Side-chain changes in a minibinder designed against endoribonuclease VapD

The target was the bacterial endoribonuclease VapD: MYAIAFDLDQDMLEQTYHVPSYQNAYGDIKKALEAHGFTRQQGSVYFGDVSKVDAVSCVLAVMDLAKKNPWFAPSVQDIRMLRIEENNDLMPAVRKAVE

The starting design was a 94-residue minibinder: NNADAAAGGAGAARGYLALFGAALLFLFQDVIEEFGADEEEREMIEEFLEAFYKGFKKGKIDDKEMEKIIKNMSPDVRKILRRLLREVKKIMAQ

Computed backbone of the complex, before any changes:
Amino acid sequence: MYAIAFDLDQDMLEQTYHVPSYQNAYGDIKKALEAHGFTRQQGSVYFGDVSKVDAVSCVLAVMDLAKKNPWFAPSVQDIRMLRIEENNDLMPAVRKAVE
Amino acid sequence: NNADAAAGGAGAARGYLALFGAALLFLFQDVIEEFGADEEEREMIEEFLEAFYKGFKKGKIDDKEMEKIIKNMSPDVRKILRRLLREVKKIMAQ
């Protein structure tokens, strides 16, 4: 039903994250979004559990993420909240085509 | 526009408040579409979210004022906006 997708600006992340291993930021984001019922689907795209997550959950997840991780808002290049009406898995067709 | 100023200064604020404001705009559109709000109700929701954002920005949300705006909305819209108010205040208290 709902998804959160983001892209980080690496230059800004290097400047705002307080340890050299700024790749840890993706783990921090994962922990924060999972606490609000989101699961990483692909890349930096997180899907909300349809039984737990509504539009308010999306707002709360992003606010809580940004509050607990002060580097997030300055470092985000793009962030989207998505309402998904259909999610079609095409892998069965792909697997059948390559057999 | 402010994109050129941001590009010229590292750490130019896409502050926490701007992110919150954008998230509220998403909620506004979602509520309108989900519950079929007419023009009059859309204006009430916008008034609520503007007052809510202003109170959040100041660090103090006036519950009496918020309920005054919300009470004339449809039951489904009131329920989701009361949930928003309650849950965001929990985050503010952390």
């Amino acid at each position: 039903m709902y998804a959160i997708a983001f892209d980080l600006d690496q230059d800004m992340l290097e400047q705002t994250y307080h340890v050299p291993s700024y790749q840890n930021a993706y783990g921090d984001i994962k922990k924060a979004l999972e606490a609000h019922g989101f699961t990483r689907q692909q890349g930096s795209v997180y899907f909300g559990d349809v039984s737990k997550v509504d539009a308010v959950s999306c707002v709360l997840a992003v606010m809580d993420l940004a509050k607990k991780n002060p580097w997030f808002a300055p470092s985000v290049q793009d962030i989207r909240m998505l309402r998904i009406e259909e999610n079609n898995d095409l892998m069965p067709a792909v697997r059948k085509a390559v057999e | 526009n402010n994109a050129d100023a941001a590009a010229g200064g590292a750490g130019a604020a896409r502050g926490y408040l701007a992110l919150f404001g954008a998230a509220l705009l998403f909620l506004f559109q979602d509520v309108i579409e989900e519950f079929g709000a007419d023009e009059e109700e859309r204006e009430m929701i916008e008034e609520f979210l503007e007052a809510f954002y202003k109170g959040f920005k100041k660090g103090k949300i006036d519950d009496k004022e918020m309920e005054k705006i919300i009470k004339n909305m449809s039951p489904d819209v009131r329920k989701i906006l009361r949930r928003l108010l309650r849950e965001v205040k929990k985050i503010m208290a952390q």

The site centered on a target helix running from Ala55 to Lys68, whose Val56, Val59, Leu60, Val62 and Met63 offered a nonpolar surface. Beside it lay the target's Tyr2, Met81 and Arg83, on strands, and Asp54, in a loop. The binder covered this site mainly with its first and fourth helices. Both proteins had an arginine at position 83, so the two must be kept distinct. All structures and binding effects described here are computed estimates that experiments would have to confirm.

Consider first the binder variant p.Asp4Leu/p.Glu34Arg, which was predicted to improve binding. Position 4, in a loop, made no lasting target contact with either side chain. Glu34, in the first helix, had formed a salt bridge with the target's Arg83, whereas Arg34 only grazed that residue and Tyr2. Elsewhere, binder Leu19 gained target Ala73 and binder Leu84 gained Val59, while binder Ile80 left Val56. These shifts did not clearly explain the gain, and neither mutation could be credited alone. Both were carried forward.

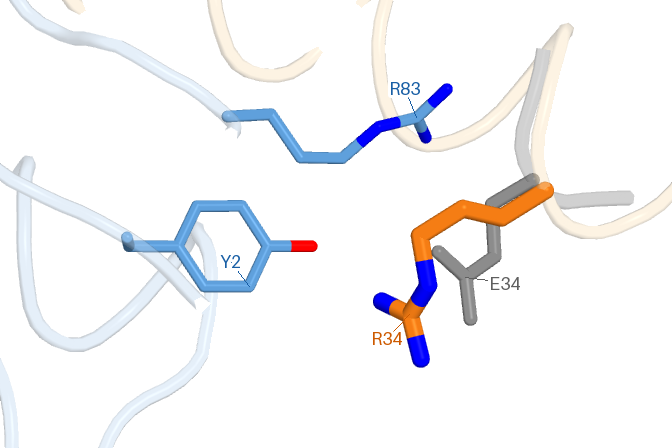
The p.Glu34Arg mutation beside target Tyr2 and Arg83, with the old side chain in gray, the new one in orange and target residues in blue. Each close-up shows one of several predicted models, with close polar atoms joined by dashes; the text counts only contacts that most of the models share.

Incorporating p.Met92Gln was not expected to alter affinity appreciably. Methionine and glutamine alike only brushed the target's Lys67 from the fourth helix, so the position seemed too peripheral for polarity to matter. Met92 was retained.

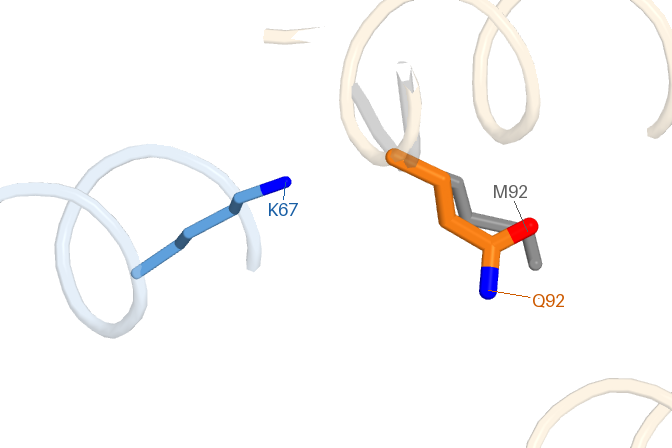
The p.Met92Gln mutation near target Lys67.

Judged against the best design so far, p.Leu19Phe greatly diminished predicted binding. Leu19, in the first helix, had rested against the target's Val62, Phe72 and Ala73. Phenylalanine kept these and also reached Val76 and Ile79, but binder Phe26, Leu27 and Leu84 lost their contacts with target Leu82, Val56 and Val59, respectively. The ring may have found room only by unseating other parts of the interface, and it was not adopted.

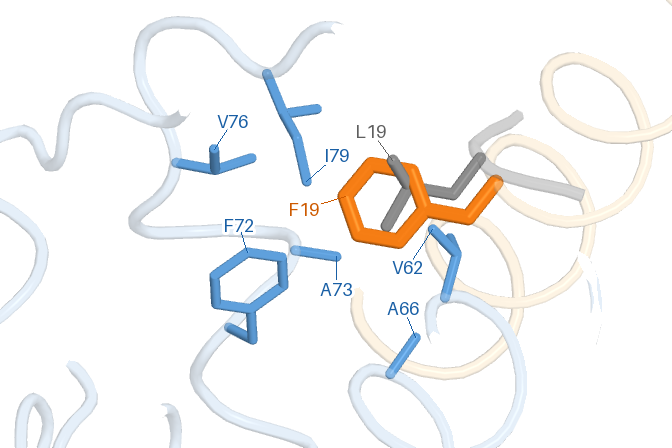
The p.Leu19Phe mutation among target Val62, Ala66, Phe72, Ala73, Val76 and Ile79.

For p.Val88Ile, the computed result was that binding improved. Valine, in the fourth helix, had scarcely reached the target's Leu60, whereas isoleucine packed against both Leu60 and Met63. Binder Ile91 also settled onto Met63 and Lys67, although binder Leu19 and Phe20 gave up some packing. One extra methylene group probably filled a gap over the nonpolar face of the target helix. The mutation was carried forward.

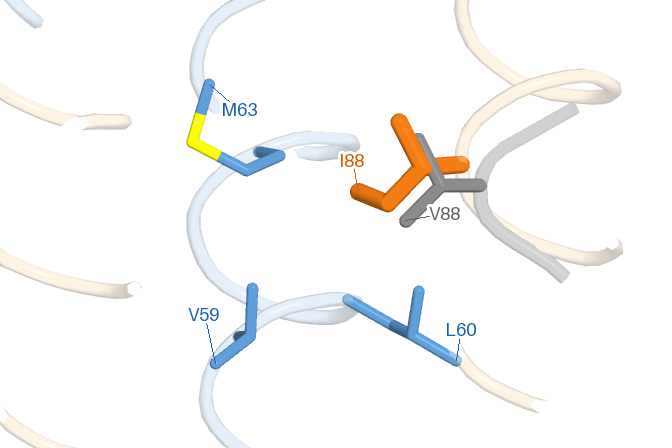
The p.Val88Ile mutation facing target Val59, Leu60 and Met63.

Once p.Tyr16Val was made, the modelled interaction was about as strong as in the best design so far. Tyr16, in the first helix, had lain against the target's Met63, Ala66 and Lys67 and hydrogen-bonded to the Met63 backbone. Valine made only glancing contacts, but binder Leu19 recovered target Phe72 and Ala73, perhaps in compensation. The tyrosine appeared dispensable, although with nothing gained it stayed in place.

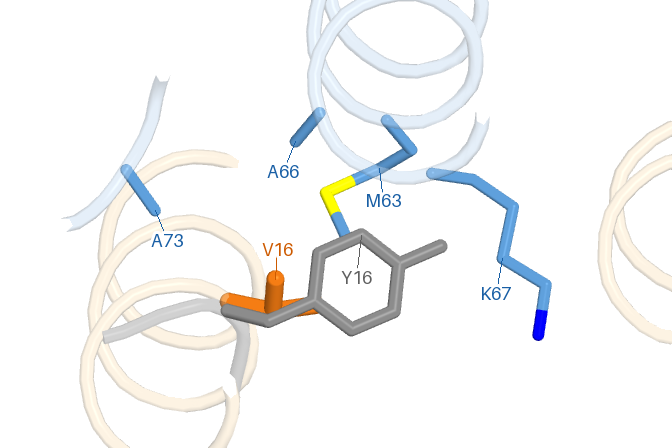
The p.Tyr16Val mutation near target Met63, Ala66, Lys67 and Ala73.

Consider next p.Phe20Trp, which was predicted to worsen binding severely. Phe20 had packed against the target's Met63 from the first helix. With tryptophan the binder could not be placed reliably, so no new contacts could be described. The larger indole plausibly did not fit between the helices, and phenylalanine was kept.

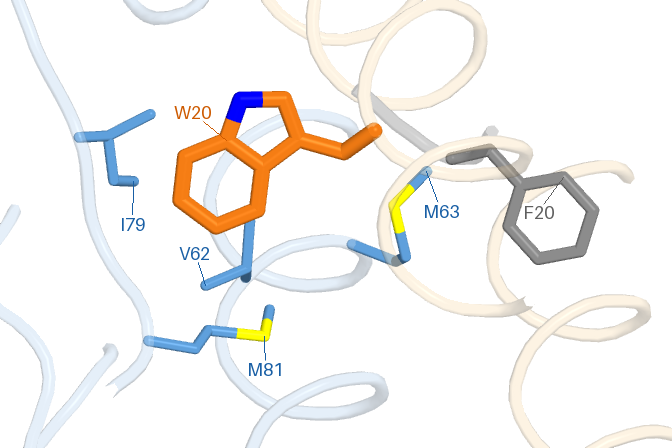
The p.Phe20Trp variant laid onto the earlier design's pose, with target Val62, Met63, Ile79 and Met81.

Introducing p.Phe26Ile was expected to reduce affinity sharply. The Phe26 ring, in the first helix, had spanned the target's Tyr2, Ala55, Cys58, Met81 and Leu82, of which isoleucine retained only Met81. Binder Asp30 and Glu33 also lost their salt bridges to the target's Arg83. A shorter, branched side chain apparently could not fill this broad hollow between helix and strands, despite being hydrophobic. Phe26 remained.

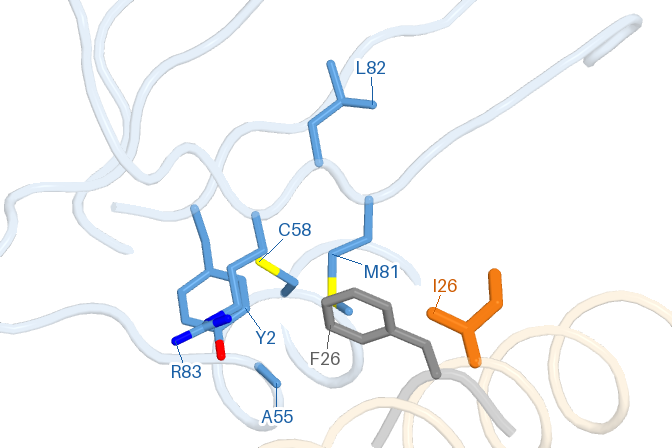
The p.Phe26Ile mutation with target Tyr2, Ala55, Cys58, Met81, Leu82 and Arg83.

Relative to the best design so far, p.Leu19Ile/p.Leu84Phe conferred essentially no change in predicted binding. Position 19 exchanged the target's Val62 for Ala73, and position 84, in the fourth helix, kept Val56 but lost Val59. Binder Phe20 picked up Val59 and binder Gln94 hydrogen-bonded to Lys68, while binder Phe56 and Ile91 lost packing. The pair was tolerated, though opposing effects could have cancelled, and neither mutation was kept.

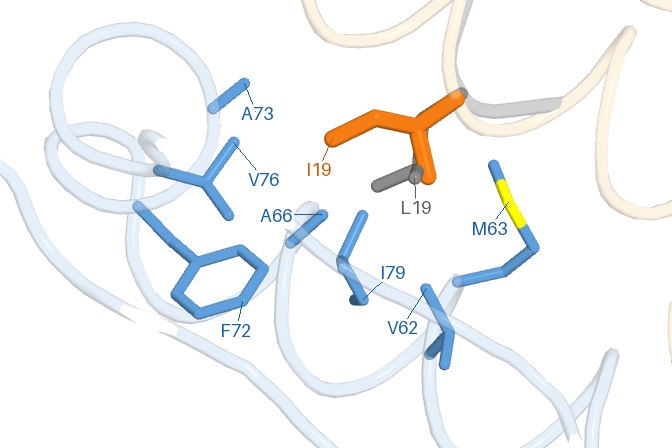
The p.Leu19Ile mutation among target Val62, Met63, Ala66, Phe72, Ala73, Val76 and Ile79.

With p.Tyr16Pro, the calculated outcome was that binding deteriorated. Proline touched only the target's Ala73, giving up tyrosine's hydrogen bond and packing, and binder Ile91 lost Met63. A new salt bridge from binder Arg14 to target Asp9 did not make up for this. Because valine had also shed the tyrosine contacts without penalty, the likelier cause was the backbone: proline lacks an amide hydrogen and tends to distort a helix. The variant was discarded.

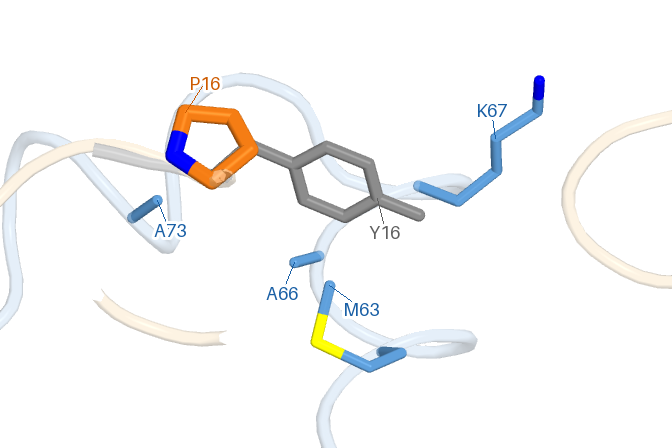
The p.Tyr16Pro mutation near target Met63, Ala66, Lys67 and Ala73.

Once p.Arg83Ile/p.Gln94Asn was introduced, the predicted interaction was badly undermined, and no dependable binding arrangement emerged. The binder's Arg83, in the fourth helix, had formed a salt bridge with target Asp54, hydrogen-bonded to Ser57 and lain against Val56. The terminal Gln94 had merely skimmed target Asp64, Lys67 and Lys68. Loss of the arginine was the more plausible cause, but this variant could not separate the two mutations. Both were dropped.

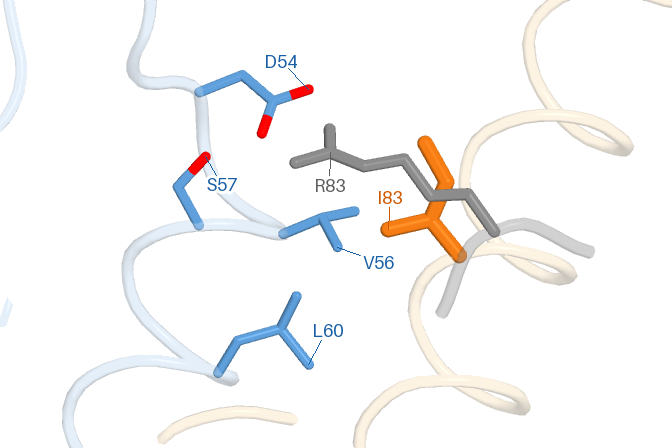
The p.Arg83Ile mutation laid onto the earlier design's pose, with target Asp54, Val56, Ser57 and Leu60.

Consider p.Arg34Leu, which was predicted to make binding much worse and left the binder's placement uncertain. Arg34 had packed against the target's Arg83 despite their like charges. Removing that repulsion might have seemed helpful, so the contacts did not readily explain the result. Since both glutamate and arginine had supported a complex, this edge position may have needed a flexible, polar side chain more than a particular charge. Arg34 was retained.

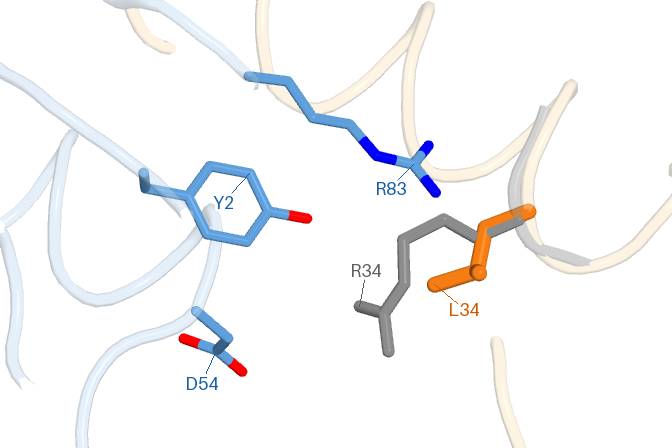
The p.Arg34Leu variant laid onto the earlier design's pose, with target Tyr2, Asp54 and Arg83.

Incorporating p.Glu87Leu was expected to lower affinity greatly, and it too gave no trustworthy complex. Glu87, in the fourth helix, had packed against the target's Leu60, a seemingly good partner for leucine. That contact did not account for the loss, although glutamate may have offered a nonpolar stem while keeping its charged tip in water. Glutamate stayed.

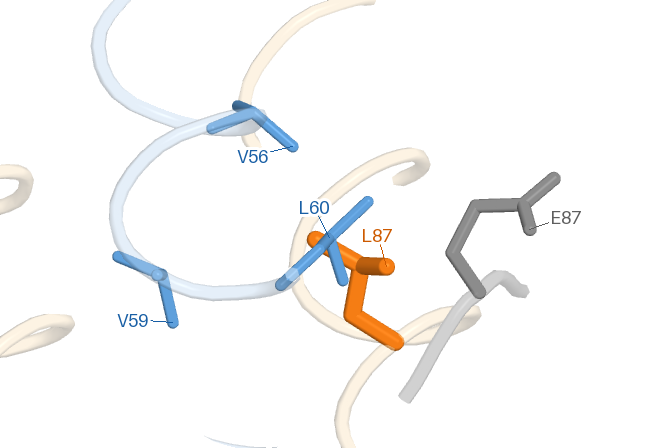
The p.Glu87Leu variant laid onto the earlier design's pose, with target Val56, Val59 and Leu60.

Measured against the best design so far, p.Met44Leu left computed binding about the same. Neither residue, in the second helix, made sustained contact with the target, as befitted a conservative exchange away from the interface. It was not carried forward.

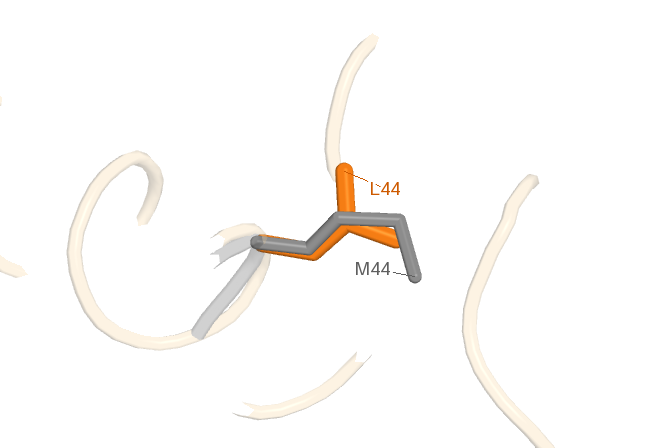
The p.Met44Leu mutation, with no target residue close enough to be drawn.

For p.Leu19Thr/p.Glu33Val, the prediction was that binding deteriorated steeply, with no reliable placement of the binder. Leu19 had packed on the target's Val62, and Glu33, in the first helix, had formed a salt bridge with the target's Arg83. The variant put a hydroxyl into a nonpolar patch and removed a complementary charge, and both new residues were poorer helix formers. Either mutation could have been responsible, and neither was adopted.

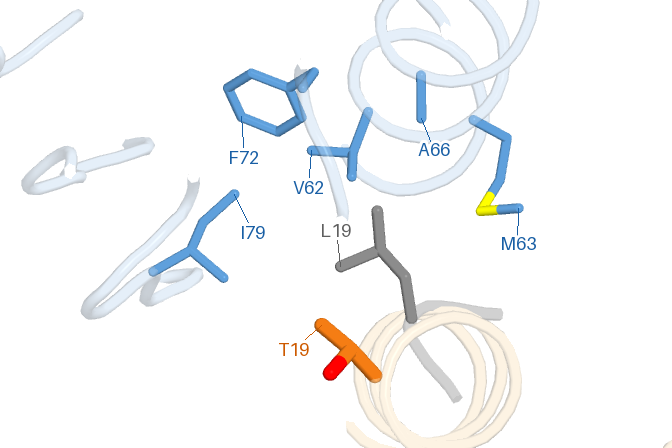
The p.Leu19Thr mutation laid onto the earlier design's pose, with target Val62, Met63, Ala66, Phe72 and Ile79.

Once p.Leu19Trp was made, the modelled interaction was far weaker. Leucine's contact with target Val62 gave way to a complex too uncertain to interpret. Together with the phenylalanine result and the tolerated isoleucine-containing pair, this suggested a space suited to a medium aliphatic side chain and too tight for a ring. Leu19 was kept.

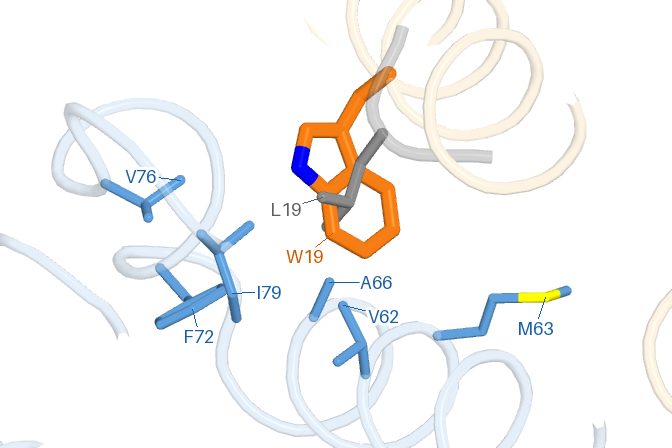
The p.Leu19Trp mutation among target Val62, Met63, Ala66, Phe72, Val76 and Ile79.

Consider p.Gly15Ala, which was predicted to improve binding. Glycine, in the first helix, had hardly touched the target's Ala73, whereas alanine's methyl group packed against Ala73 and Pro74. Binder Leu19 gained target Ile79, though binder Phe56 lost Met63. Alanine probably filled a small gap and, as a better helix former than glycine, may also have steadied this segment. The mutation was carried forward.

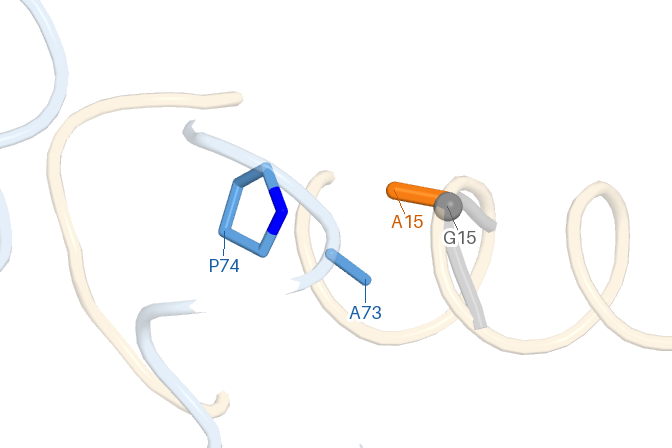
The p.Gly15Ala mutation beside target Ala73 and Pro74.

Introducing p.Arg83Tyr into the binder was expected to reduce affinity drastically, and no credible complex was obtained. Tyrosine could offer packing and a hydroxyl, but no positive charge to pair with the target's Asp54. This single mutation supported the inference that the arginine, which also engaged target Val56 and Ser57, was an anchor. It was retained.

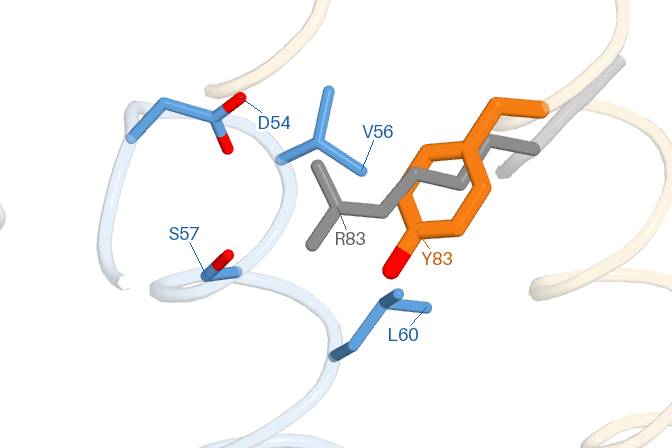
The p.Arg83Tyr mutation facing target Asp54, Val56, Ser57 and Leu60.

Judged against the best design so far, p.Ala12Arg made little difference to predicted binding. Ala12, early in the first helix, had touched the target's Pro74. Arginine kept this contact, added packing on Thr16 and Pro70, and hydrogen-bonded to the Thr16 backbone. The cost of ordering a long side chain at the rim may have offset these additions, and alanine stayed.

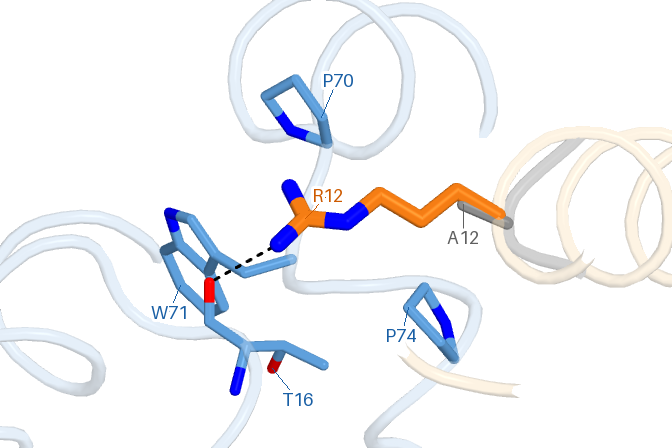
The p.Ala12Arg mutation with target Thr16, Pro70, Trp71 and Pro74.

The best design overall therefore carried p.Asp4Leu/p.Gly15Ala/p.Glu34Arg/p.Val88Ile. It was predicted to bind far better than the starting design, and its interface was modelled with confidence.

Its sequence was: NNALAAAGGAGAARAYLALFGAALLFLFQDVIERFGADEEEREMIEEFLEAFYKGFKKGKIDDKEMEKIIKNMSPDVRKILRRLLREIKKIMAQ

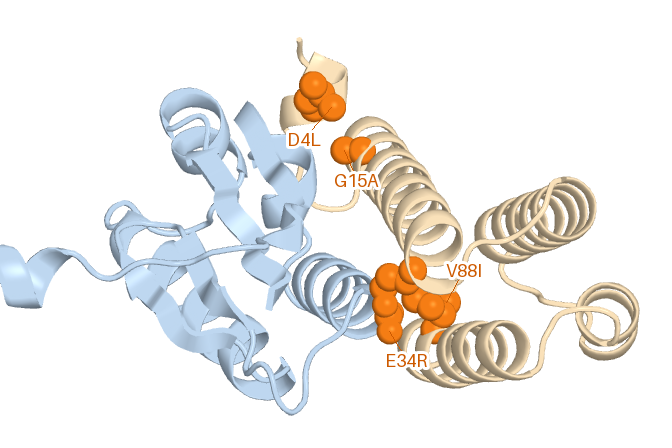
The whole final complex, with the target in pale blue, the binder in pale orange and the side chains that differ from the start as orange spheres.

Taken together, the predictions favored a closely fitted nonpolar core on the binder. This meant phenylalanine at position 26, between the target's Tyr2, Cys58 and Met81, phenylalanine at 20 against Met63, and a medium aliphatic residue at 19 against Val62. Small additions were favored where space remained: isoleucine at 88 over target Leu60 and Met63, and alanine at 15 against Ala73 and Pro74. Around this core, the predictions favored polar side chains on the binder, namely arginine at 83 facing target Asp54 and Ser57, glutamate at 87 beside Leu60, and arginine at 34 beside the target's Arg83, which binder Glu33 met with a salt bridge.

Binder positions 12, 44 and 92 tolerated the changes tried, as position 16 tolerated valine. The predictions argued against aromatic rings at 19, tryptophan at 20, isoleucine at 26, proline at 16, and replacing the charged residues at 34, 83 or 87 with hydrophobic or aromatic ones. Extra contacts alone did not raise predicted affinity when the surrounding fit was disturbed.